The starting design is a 77-residue minibinder that wraps around its target, the type III secretion chaperone SycN from Comamonadaceae. Its helices rest against a helix and the sheet of the target, a long loop crosses that sheet, and its last residues pair with a target strand.

Target sequence: MADLQQALAEWGATMEMPDLRLGPDGTMQLRFAQTGALLGVAQQDNDTVVHHAVPLAHGSAELVLRAMRQAAQVADPAQAVQVGLRSTTEGDWLVLGARIPQSELSAERMQQTVRFLHQWLAQLPANTA

Starting design: SIYDLIEEAADYIKNEKNKELFIRILKELVELGDEEFLEKLLKAILEDPEKRVQYLGFFNLPGFVSDDDDTYKVTIN

Modelled complex:
Amino acid sequence: MADLQQALAEWGATMEMPDLRLGPDGTMQLRFAQTGALLGVAQQDNDTVVHHAVPLAHGSAELVLRAMRQAAQVADPAQAVQVGLRSTTEGDWLVLGARIPQSELSAERMQQTVRFLHQWLAQLPANTA
Amino acid sequence: SIYDLIEEAADYIKNEKNKELFIRILKELVELGDEEFLEKLLKAILEDPEKRVQYLGFFNLPGFVSDDDDTYKVTIN
């Protein structure tokens, strides 16, 4: 198994964060202080799920709609993005996820998936300032 | 009605706070006037397991975007 723990450590090293690891619940989360966005990884079944979450400020239903529409337009399963919502004590979140099959897991594939989610999100106009 | 579809889809969400968020947001989307898209999406979720995972799967994933202390968390400035 290309161990998720090892892939995470190798990916972290490329970003000068060599101490990245999974917590006891098998997940890891990066918080970007300037934007409040989250980037994380977890294992579900035989897949690694990379997720990118952004805060939903005050009734941002329009952002959710645009994400759902964009996800519905994707025909290629390899480009599929899961769209979800989460509530925490810090507020509400739009969550985007992409899966990496166990057989394809590597630091390189993790980096590609992170970039893919950032680009996918950048196509939504909610972050235009 | 579309509100019945929203409630039926929400029954797949186990966490009560996430269920309430889903219902609230989807009702706001109805108010935005895109009922035709939402009806198609909700029916797909109810009929197609792949769409159900695509749109509802994260609601039940433990440790995912949560307040839990068991997740390893790092802040990047």
């Amino acid at each position: 198994m290309a161990d998720l723990q090892q892939a995470l450590a190798e990916w972290g090293a490329t970003m000068e964060m060599p101490d990245l690891r999974l917590g006891p619940d098998g997940t890891m989360q990066l918080r970007f202080a300037q934007t409040g966005a989250l980037l994380g990884v977890a294992q579900q079944d035989n897949d690694t799920v990379v997720h990118h979450a952004v805060p939903l400020a005050h009734g941002s239903a329009e952002l959710v709609l645009r994400a759902m529409r964009q996800a519905a337009q994707v025909a290629d399963p390899a480009q599929a993005v899961q769209v979800g919502l989460r509530s925490t004590t810090e507020g509400d979140w739009l969550v985007l996820g992409a899966r990496i099959p166990q057989s394809e897991l590597s630091a390189e594939r993790m980096q590609q998936t992170v970039r893919f989610l950032h680009q996918w999100l950048a196509q939504l106009p909610a972050n235009t300032a | 009605s579309i509100y019945d579809l929203i409630e039926e889809a929400a029954d797949y969400i186990k966490n009560e706070k996430n269920k309430e968020l889903f219902i609230r947001i989807l009702k706001e989307l109805v108010e935005l006037g895109d009922e035709e898209f939402l009806e198609k999406l909700l029916k797909a979720i109810l009929e197609d397991p792949e769409k159900r995972v695509q749109y509802l799967g994260f609601f039940n994933l433990p440790g995912f975007v949560s307040d839990d202390d068991d997740t390893y968390k790092v802040t990047i400035n």

No binding was measured, and all structures and outcomes here are computed predictions. Each step mutates the parent sequence, meaning the best binder so far, and mutations carry forward only where stated.

Step 1 makes Leu26Tyr and Phe64Arg. Binder Leu26 grazes target Met68, while Phe64, in the loop, rests on target His51, Arg86 and Val95. The pair is predicted to be tolerated. The tyrosine settles against Met68 and the arginine bonds with target Asp25 and Thr27, perhaps offsetting the lost ring.

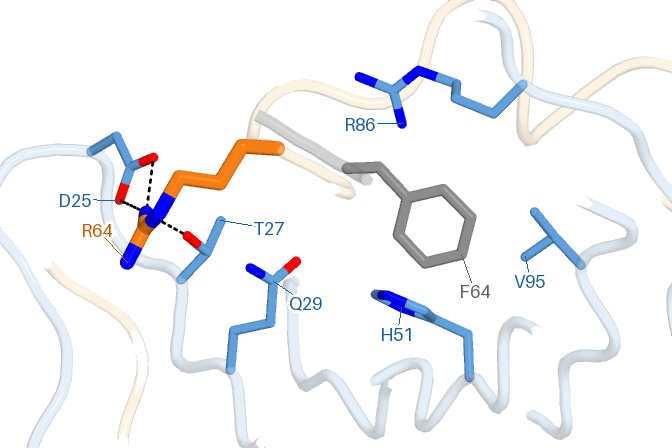
Phe64Arg near target Asp25, His51 and Arg86, with the old side chain gray, the new one orange and target residues blue. Here and below, any dashes link polar atoms that lie close in one sampled model; the text goes by what most predictions agree on, which may be fewer bonds.

Step 2 puts Lys73Leu and Val74Ile in the binder's strand, where Lys73 skims target Gln29 and Val74 lies on target Leu30. The computed effect is neutral. Leu73 meets target Gln29 and Arg31, and Ile74 adds target Leu20. Backbone pairing persists and probably matters more than the extra bulk.

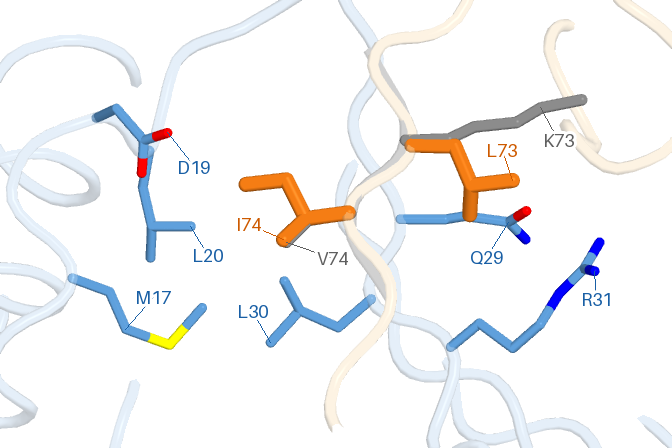
Val74Ile and Lys73Leu beside target Leu20, Gln29, Leu30 and Arg31.

Step 3 combines Leu21Glu and Asp67Asn. Leu21, on the binder's second helix, covers target Leu85, Arg86, Ser87 and Asp92; Asp67, in the loop, hydrogen-bonds to target Thr89. The combination is predicted to be damaging. Glu21 holds only Ser87, and Asn67 leaves Thr89. A carboxylate likely suits neither nonpolar Leu85 nor acidic Asp92, though either mutation could be responsible.

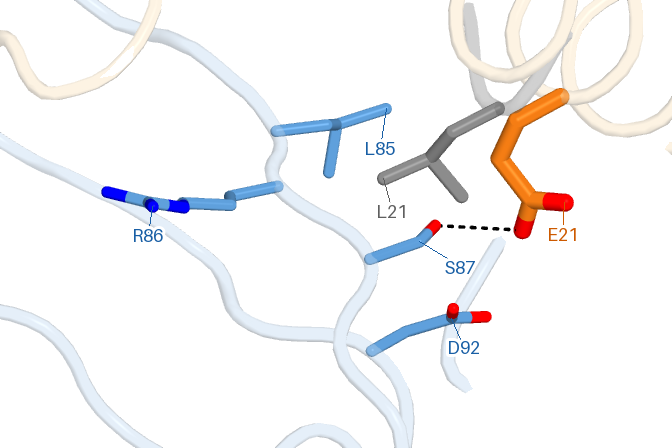
Leu21Glu with target Leu85, Arg86, Ser87 and Asp92.

Step 4 tries Leu21Trp over that same patch, with Thr75Trp at a strand position that brushes target Arg31 and Ala33. This is computed to be unfavorable. Trp21 keeps Leu85, reaches target Leu56 and gives up Arg86, while Trp75 lies on Arg31. These contacts offer no clear explanation, although the large rings may fit awkwardly.

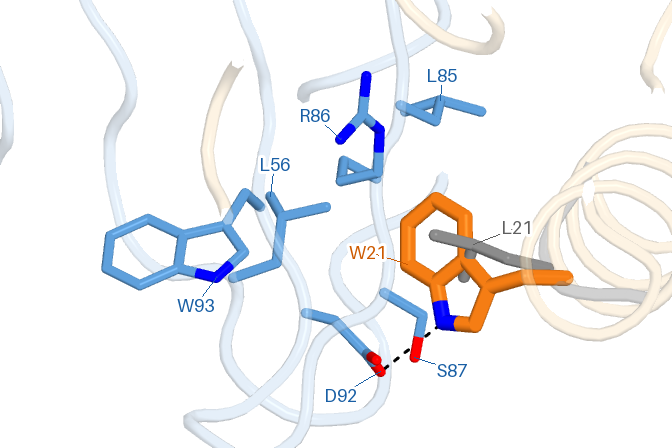
Leu21Trp among target Leu56, Leu85, Ser87 and Asp92.

Step 5 changes the loop with Val65Ala and Asp70Asn. Val65 nestles among target Leu38, Arg86, Trp93 and Val95, and Asp70 lies on target Pro24 and Asp25. Together they are predicted to be tolerated. Both new residues form backbone bonds to target Gln29, and binder Phe64 picks up Leu38, possibly standing in for the valine.

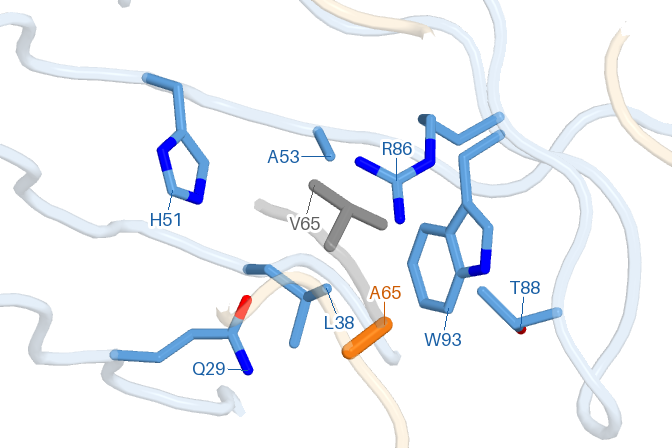
Val65Ala with target Gln29, Leu38, Arg86 and Trp93.

Step 6 brings Val53Glu and Phe59Ala to the binder's fourth helix. Val53 hardly reaches target Gln82 and Arg99, whereas Phe59 presses on target Gly84 and Leu85. The result is predicted to be strongly advantageous and becomes the parent sequence. Glu53 forms a salt bridge with Arg99 and a backbone hydrogen bond to Gln82, and Ala59 makes little contact. Charge pairing, relief of crowding or both could account for the gain.

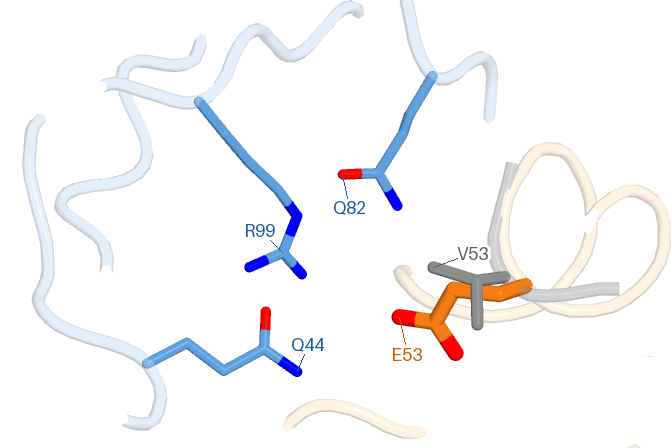
Val53Glu beside target Gln44, Gln82 and Arg99.

Step 7 makes Leu32Arg and Phe64Val. Leu32 leans on target Ala61 and Glu62, and Phe64 now covers target Ala42, Val49, His51 and Val95. The pair is computed to be favorable, and both mutations join the parent sequence. Arg32 only grazes target Gly59; the valine retains His51 and a backbone bond to target Arg86. Binder Phe58 gains His51 and binder Leu61 gains Val49, so a smaller residue may let its neighbors settle, though its effect is not isolated.

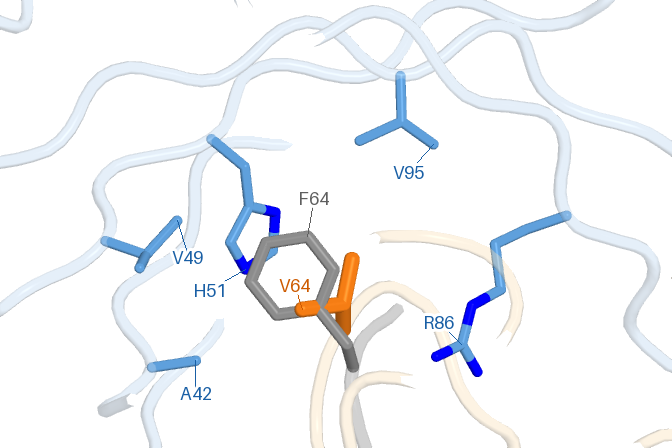
Phe64Val with target Val49, His51, Arg86 and Val95.

Step 8 pairs Leu21Arg, over target Leu85, with Tyr72Leu, whose original ring extends from the binder's strand onto target Leu20, Arg21, Leu22 and Met28. The change is predicted to be severely damaging. The arginine forms a salt bridge with target Asp92 but abandons Leu85, and Leu72 keeps only target Arg21 and part of the strand pairing. The bridge apparently cannot repay packing lost at two sites.

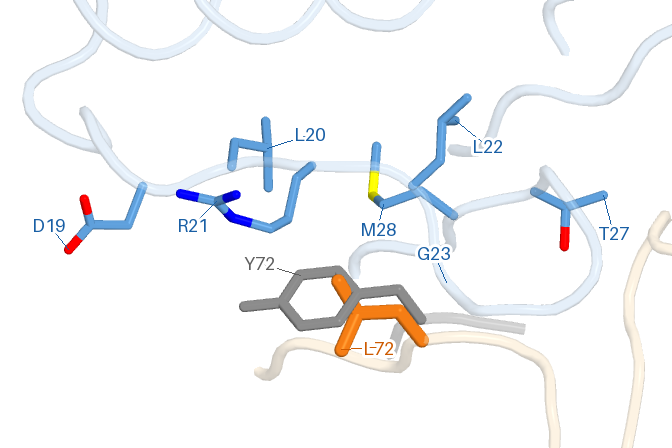
Tyr72Leu against target Leu20, Arg21, Leu22 and Met28.

Step 9 makes Leu21Gln and Phe22Leu, replacing the leucine on target Leu85 and a neighbor that scarcely reaches it. This is computed to be highly unfavorable. Gln21 contacts only target Ser87, binder Asn18 loses its hydrogen bond there, and Leu22 stays peripheral. Lost nonpolar cover at position 21 seems the likelier cause, though Phe22 might support the binder's fold.

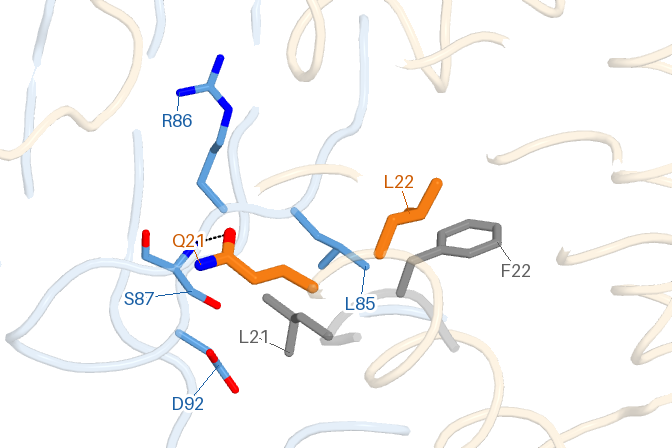
Leu21Gln and Phe22Leu near target Leu85 and Ser87.

Step 10 introduces Gln54Ser and Val65Glu. Gln54 reaches from the fourth helix to hydrogen-bond with the backbone of target Ala71 and Val81, and Val65 sits by target Leu38, Arg86, Trp93 and Val95. The predicted effect is very damaging. Ser54 loses both side-chain bonds, and Glu65 trades its packing for a salt bridge with Arg86. Binder Phe58 and Val64 also lose their backbone bonds to Arg86, suggesting a displaced loop.

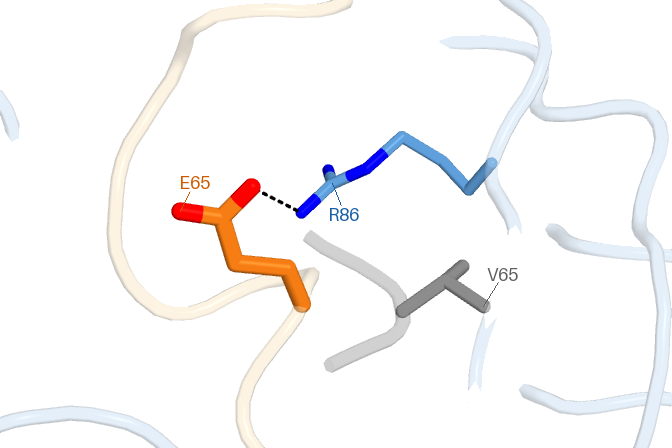
Val65Glu beside target Arg86, with the old binder laid onto the new pose.

Step 11 makes Asp67Leu and Lys73Glu. Asp67 rests on target Thr88 and bonds to target Thr89, while Lys73 skims target Gln29. The variant is computed to be unfavorable. Glu73 gains a salt bridge with target Arg31, but Leu67 keeps only Thr88, and the lost hydrogen bonds may outweigh that gain.

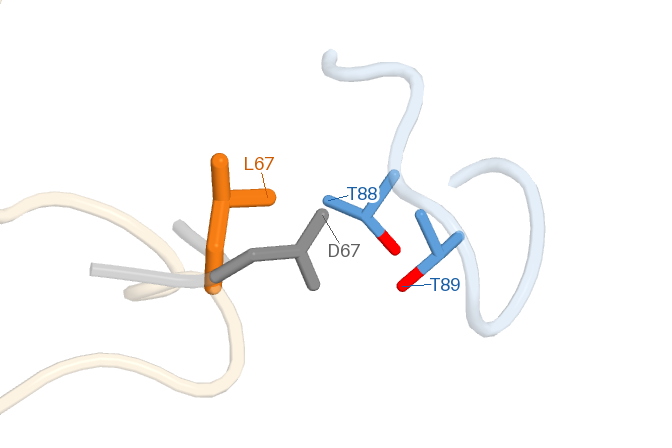
Asp67Leu next to target Thr88 and Thr89.

Step 12 tests Phe37Trp and Gly63Asn. Phe37, on the third helix, lies along target Leu65, Met68, Arg69 and Ala72; Gly63, in the loop, makes only glancing contact. These mutations are predicted to be tolerated. Trp37 keeps all but Ala72 and Asn63 meets target Thr27, so the target helix seems to accept either ring.

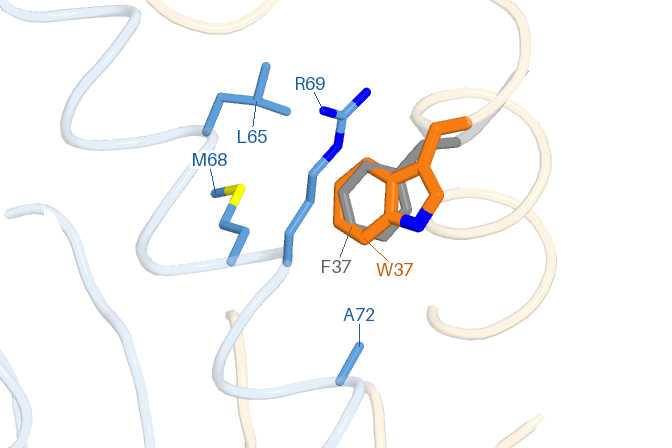
Phe37Trp on target Leu65, Met68, Arg69 and Ala72.

Step 13 applies Asp70Ile and Thr71Leu at the loop's end, where the Asp70 backbone bonds to target Asp25 and Thr71 bonds to target Asp25 and Thr27. The pair is predicted to be damaging. Ile70 touches target Pro24 and Leu71 target Gln29, but those hydrogen bonds vanish. Nonpolar contact is probably a poor substitute on this polar edge.

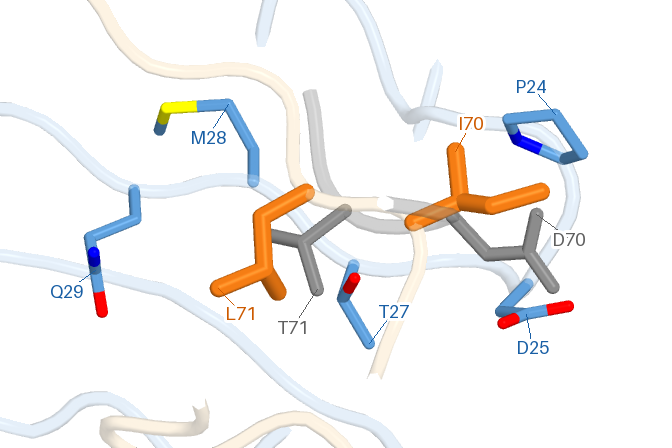
Thr71Leu and Asp70Ile with target Pro24, Asp25, Thr27 and Gln29.

Step 14 makes Arg32Pro and Glu53Arg. Arg32 grazes target Gly59, and in this parent sequence Glu53 bonds to target Gln44 and Gln82. The computed outcome is essentially unchanged. Pro32 has no lasting contact, and Arg53 sits near the like charge of target Arg99. This argues against the salt bridge alone explaining step 6.

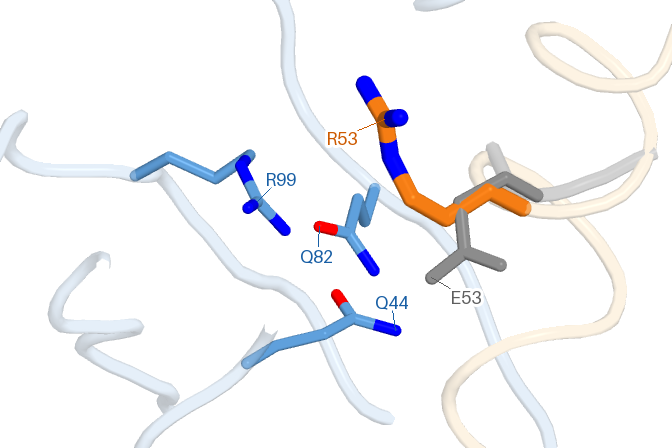
Glu53Arg near target Gln44, Gln82 and Arg99.

Step 15 combines Leu29Glu and Leu61His. Leu29, on the second helix, touches target Ala61 and Leu65; Leu61, in the loop, touches target Gln44 and Val49. The change is predicted to be tolerated. Glu29 keeps both partners, while His61 keeps Gln44 and bonds to the backbone of target Gln43. Both apparently preserve enough packing despite their polarity.

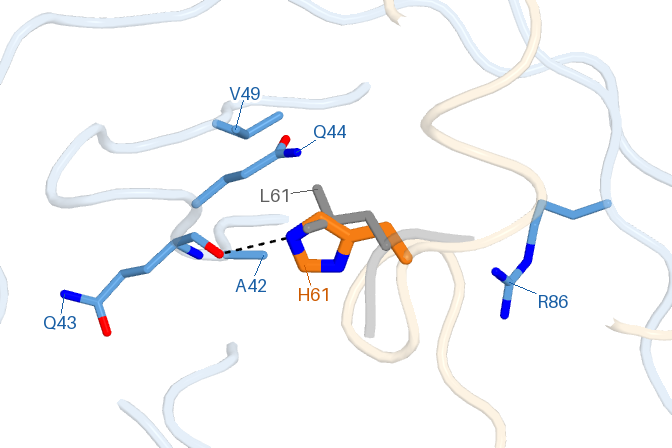
Leu61His with target Gln43, Gln44, Val49 and Arg86.

Step 16 makes Asp34Leu and Ala59Asp. Asp34, between binder helices, forms a salt bridge with target Arg69, and Ala59 lightly touches target Leu85 and Arg86. This is computed to be unfavorable. Leu34 lies on target Leu65, and Asp59 forms no bridge with Arg86. The cost could come from the broken charge pair or the new unpaired acid.

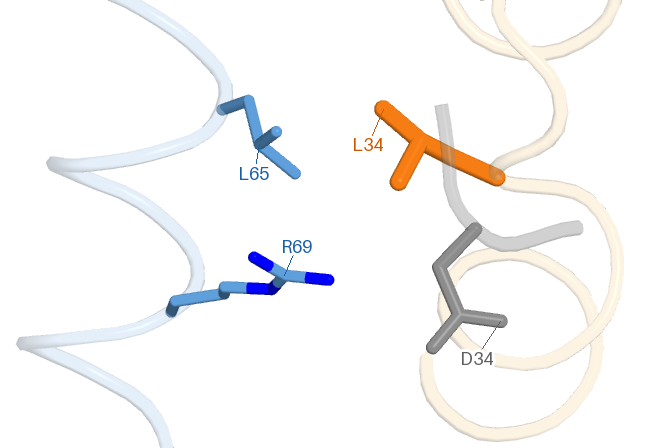
Asp34Leu beside target Leu65 and Arg69.

Step 17 introduces Phe58Glu and Leu61Ser. Phe58, on the fourth helix, spreads across the target sheet, including Val49, Gly84, Val95 and Gly97, with Leu61 nearby on target Gln44 and Val49. The result is predicted to be damaging. Glu58 bonds with target His51 and Arg86 but covers less of the sheet, and Ser61 retains only its backbone bond. Burying a charge while trimming its neighbor may be the problem.

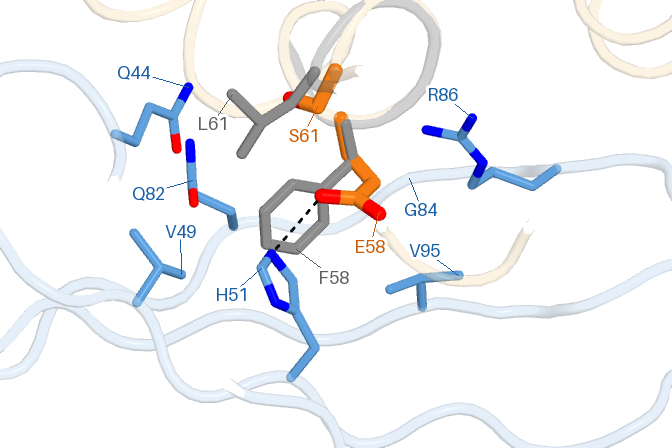
Phe58Glu and Leu61Ser over target Val49, His51, Arg86 and Val95.

Step 18 makes Phe58Asn and Tyr72Met, replacing the ring on that sheet and the ring on target Leu20, Arg21, Leu22 and Met28. The pair is predicted to be tolerated. Asn58 keeps target Val95 and its backbone bond to target Arg86, while Met72 holds Arg21, Met28 and the full strand pairing. Why the reduced packing costs so little is unclear, but neither ring appears essential.

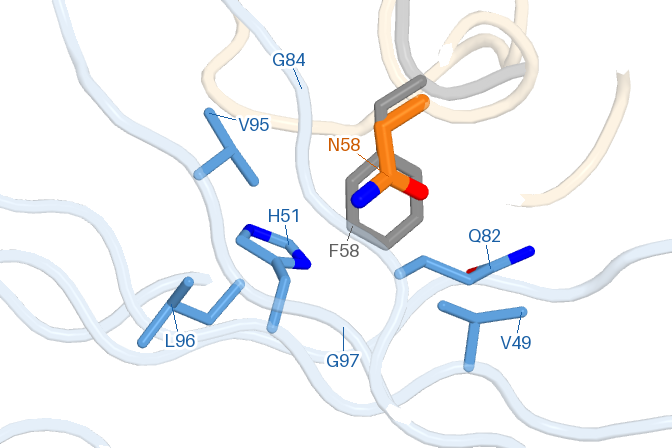
Phe58Asn above target Val49, Gly84, Val95 and Gly97.

Step 19 makes Asp70Asn, on target Pro24 and Asp25, and Tyr72His, in the site lined by target Arg21 and Met28. The effect is computed to be neutral. Asn70 preserves the old contacts, and His72 keeps those two partners while bonding to the backbone of Arg21. Like methionine and unlike leucine, histidine retains Met28 and pairing with target Thr27, which may be what counts.

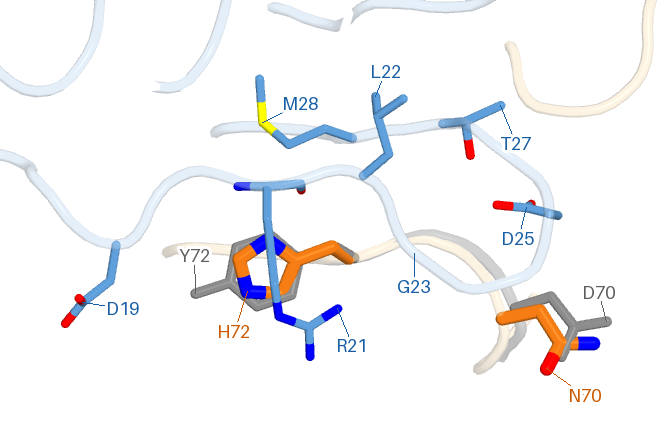
Tyr72His and Asp70Asn with target Arg21, Asp25, Thr27 and Met28.

The best design is the parent sequence from step 7, which carries Leu32Arg, Val53Glu, Phe59Ala and Phe64Val and is computed to be far more favorable than the start, with a confidently predicted interface.

Final design: SIYDLIEEAADYIKNEKNKELFIRILKELVERGDEEFLEKLLKAILEDPEKREQYLGFANLPGVVSDDDDTYKVTIN

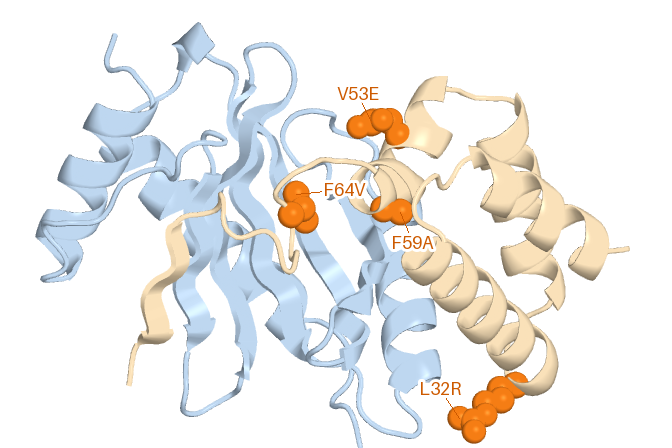
The final complex, with the target pale blue, the binder pale orange and side chains that differ from the start as orange spheres.

Because mutations come in pairs, lessons about single positions are inferences. In the binder's helices, the predictions favor leucine at 21 over target Leu85: every variant with a charged, polar or bulkier replacement fares worse. They also favor an acid at 34 facing target Arg69, an aromatic ring at 37, and glutamine at 54 to reach the target backbone. The improved designs have alanine at 59 and then valine at 64 in place of phenylalanines, while 32 and 53 accept quite different side chains.

Along the binder's loop and strand, the predictions favor a small nonpolar residue at 65, aspartate at 67, polar residues at 70 and 71, and tyrosine, methionine or histidine at 72 against target Met28. Acids at binder positions 58, 59 and 65 are best avoided, even with target Arg86 nearby. Overall, the predictions favor keeping the backbone bonds to Arg86 and the pairing from target Thr27 to Ala33 over gaining salt bridges at their expense.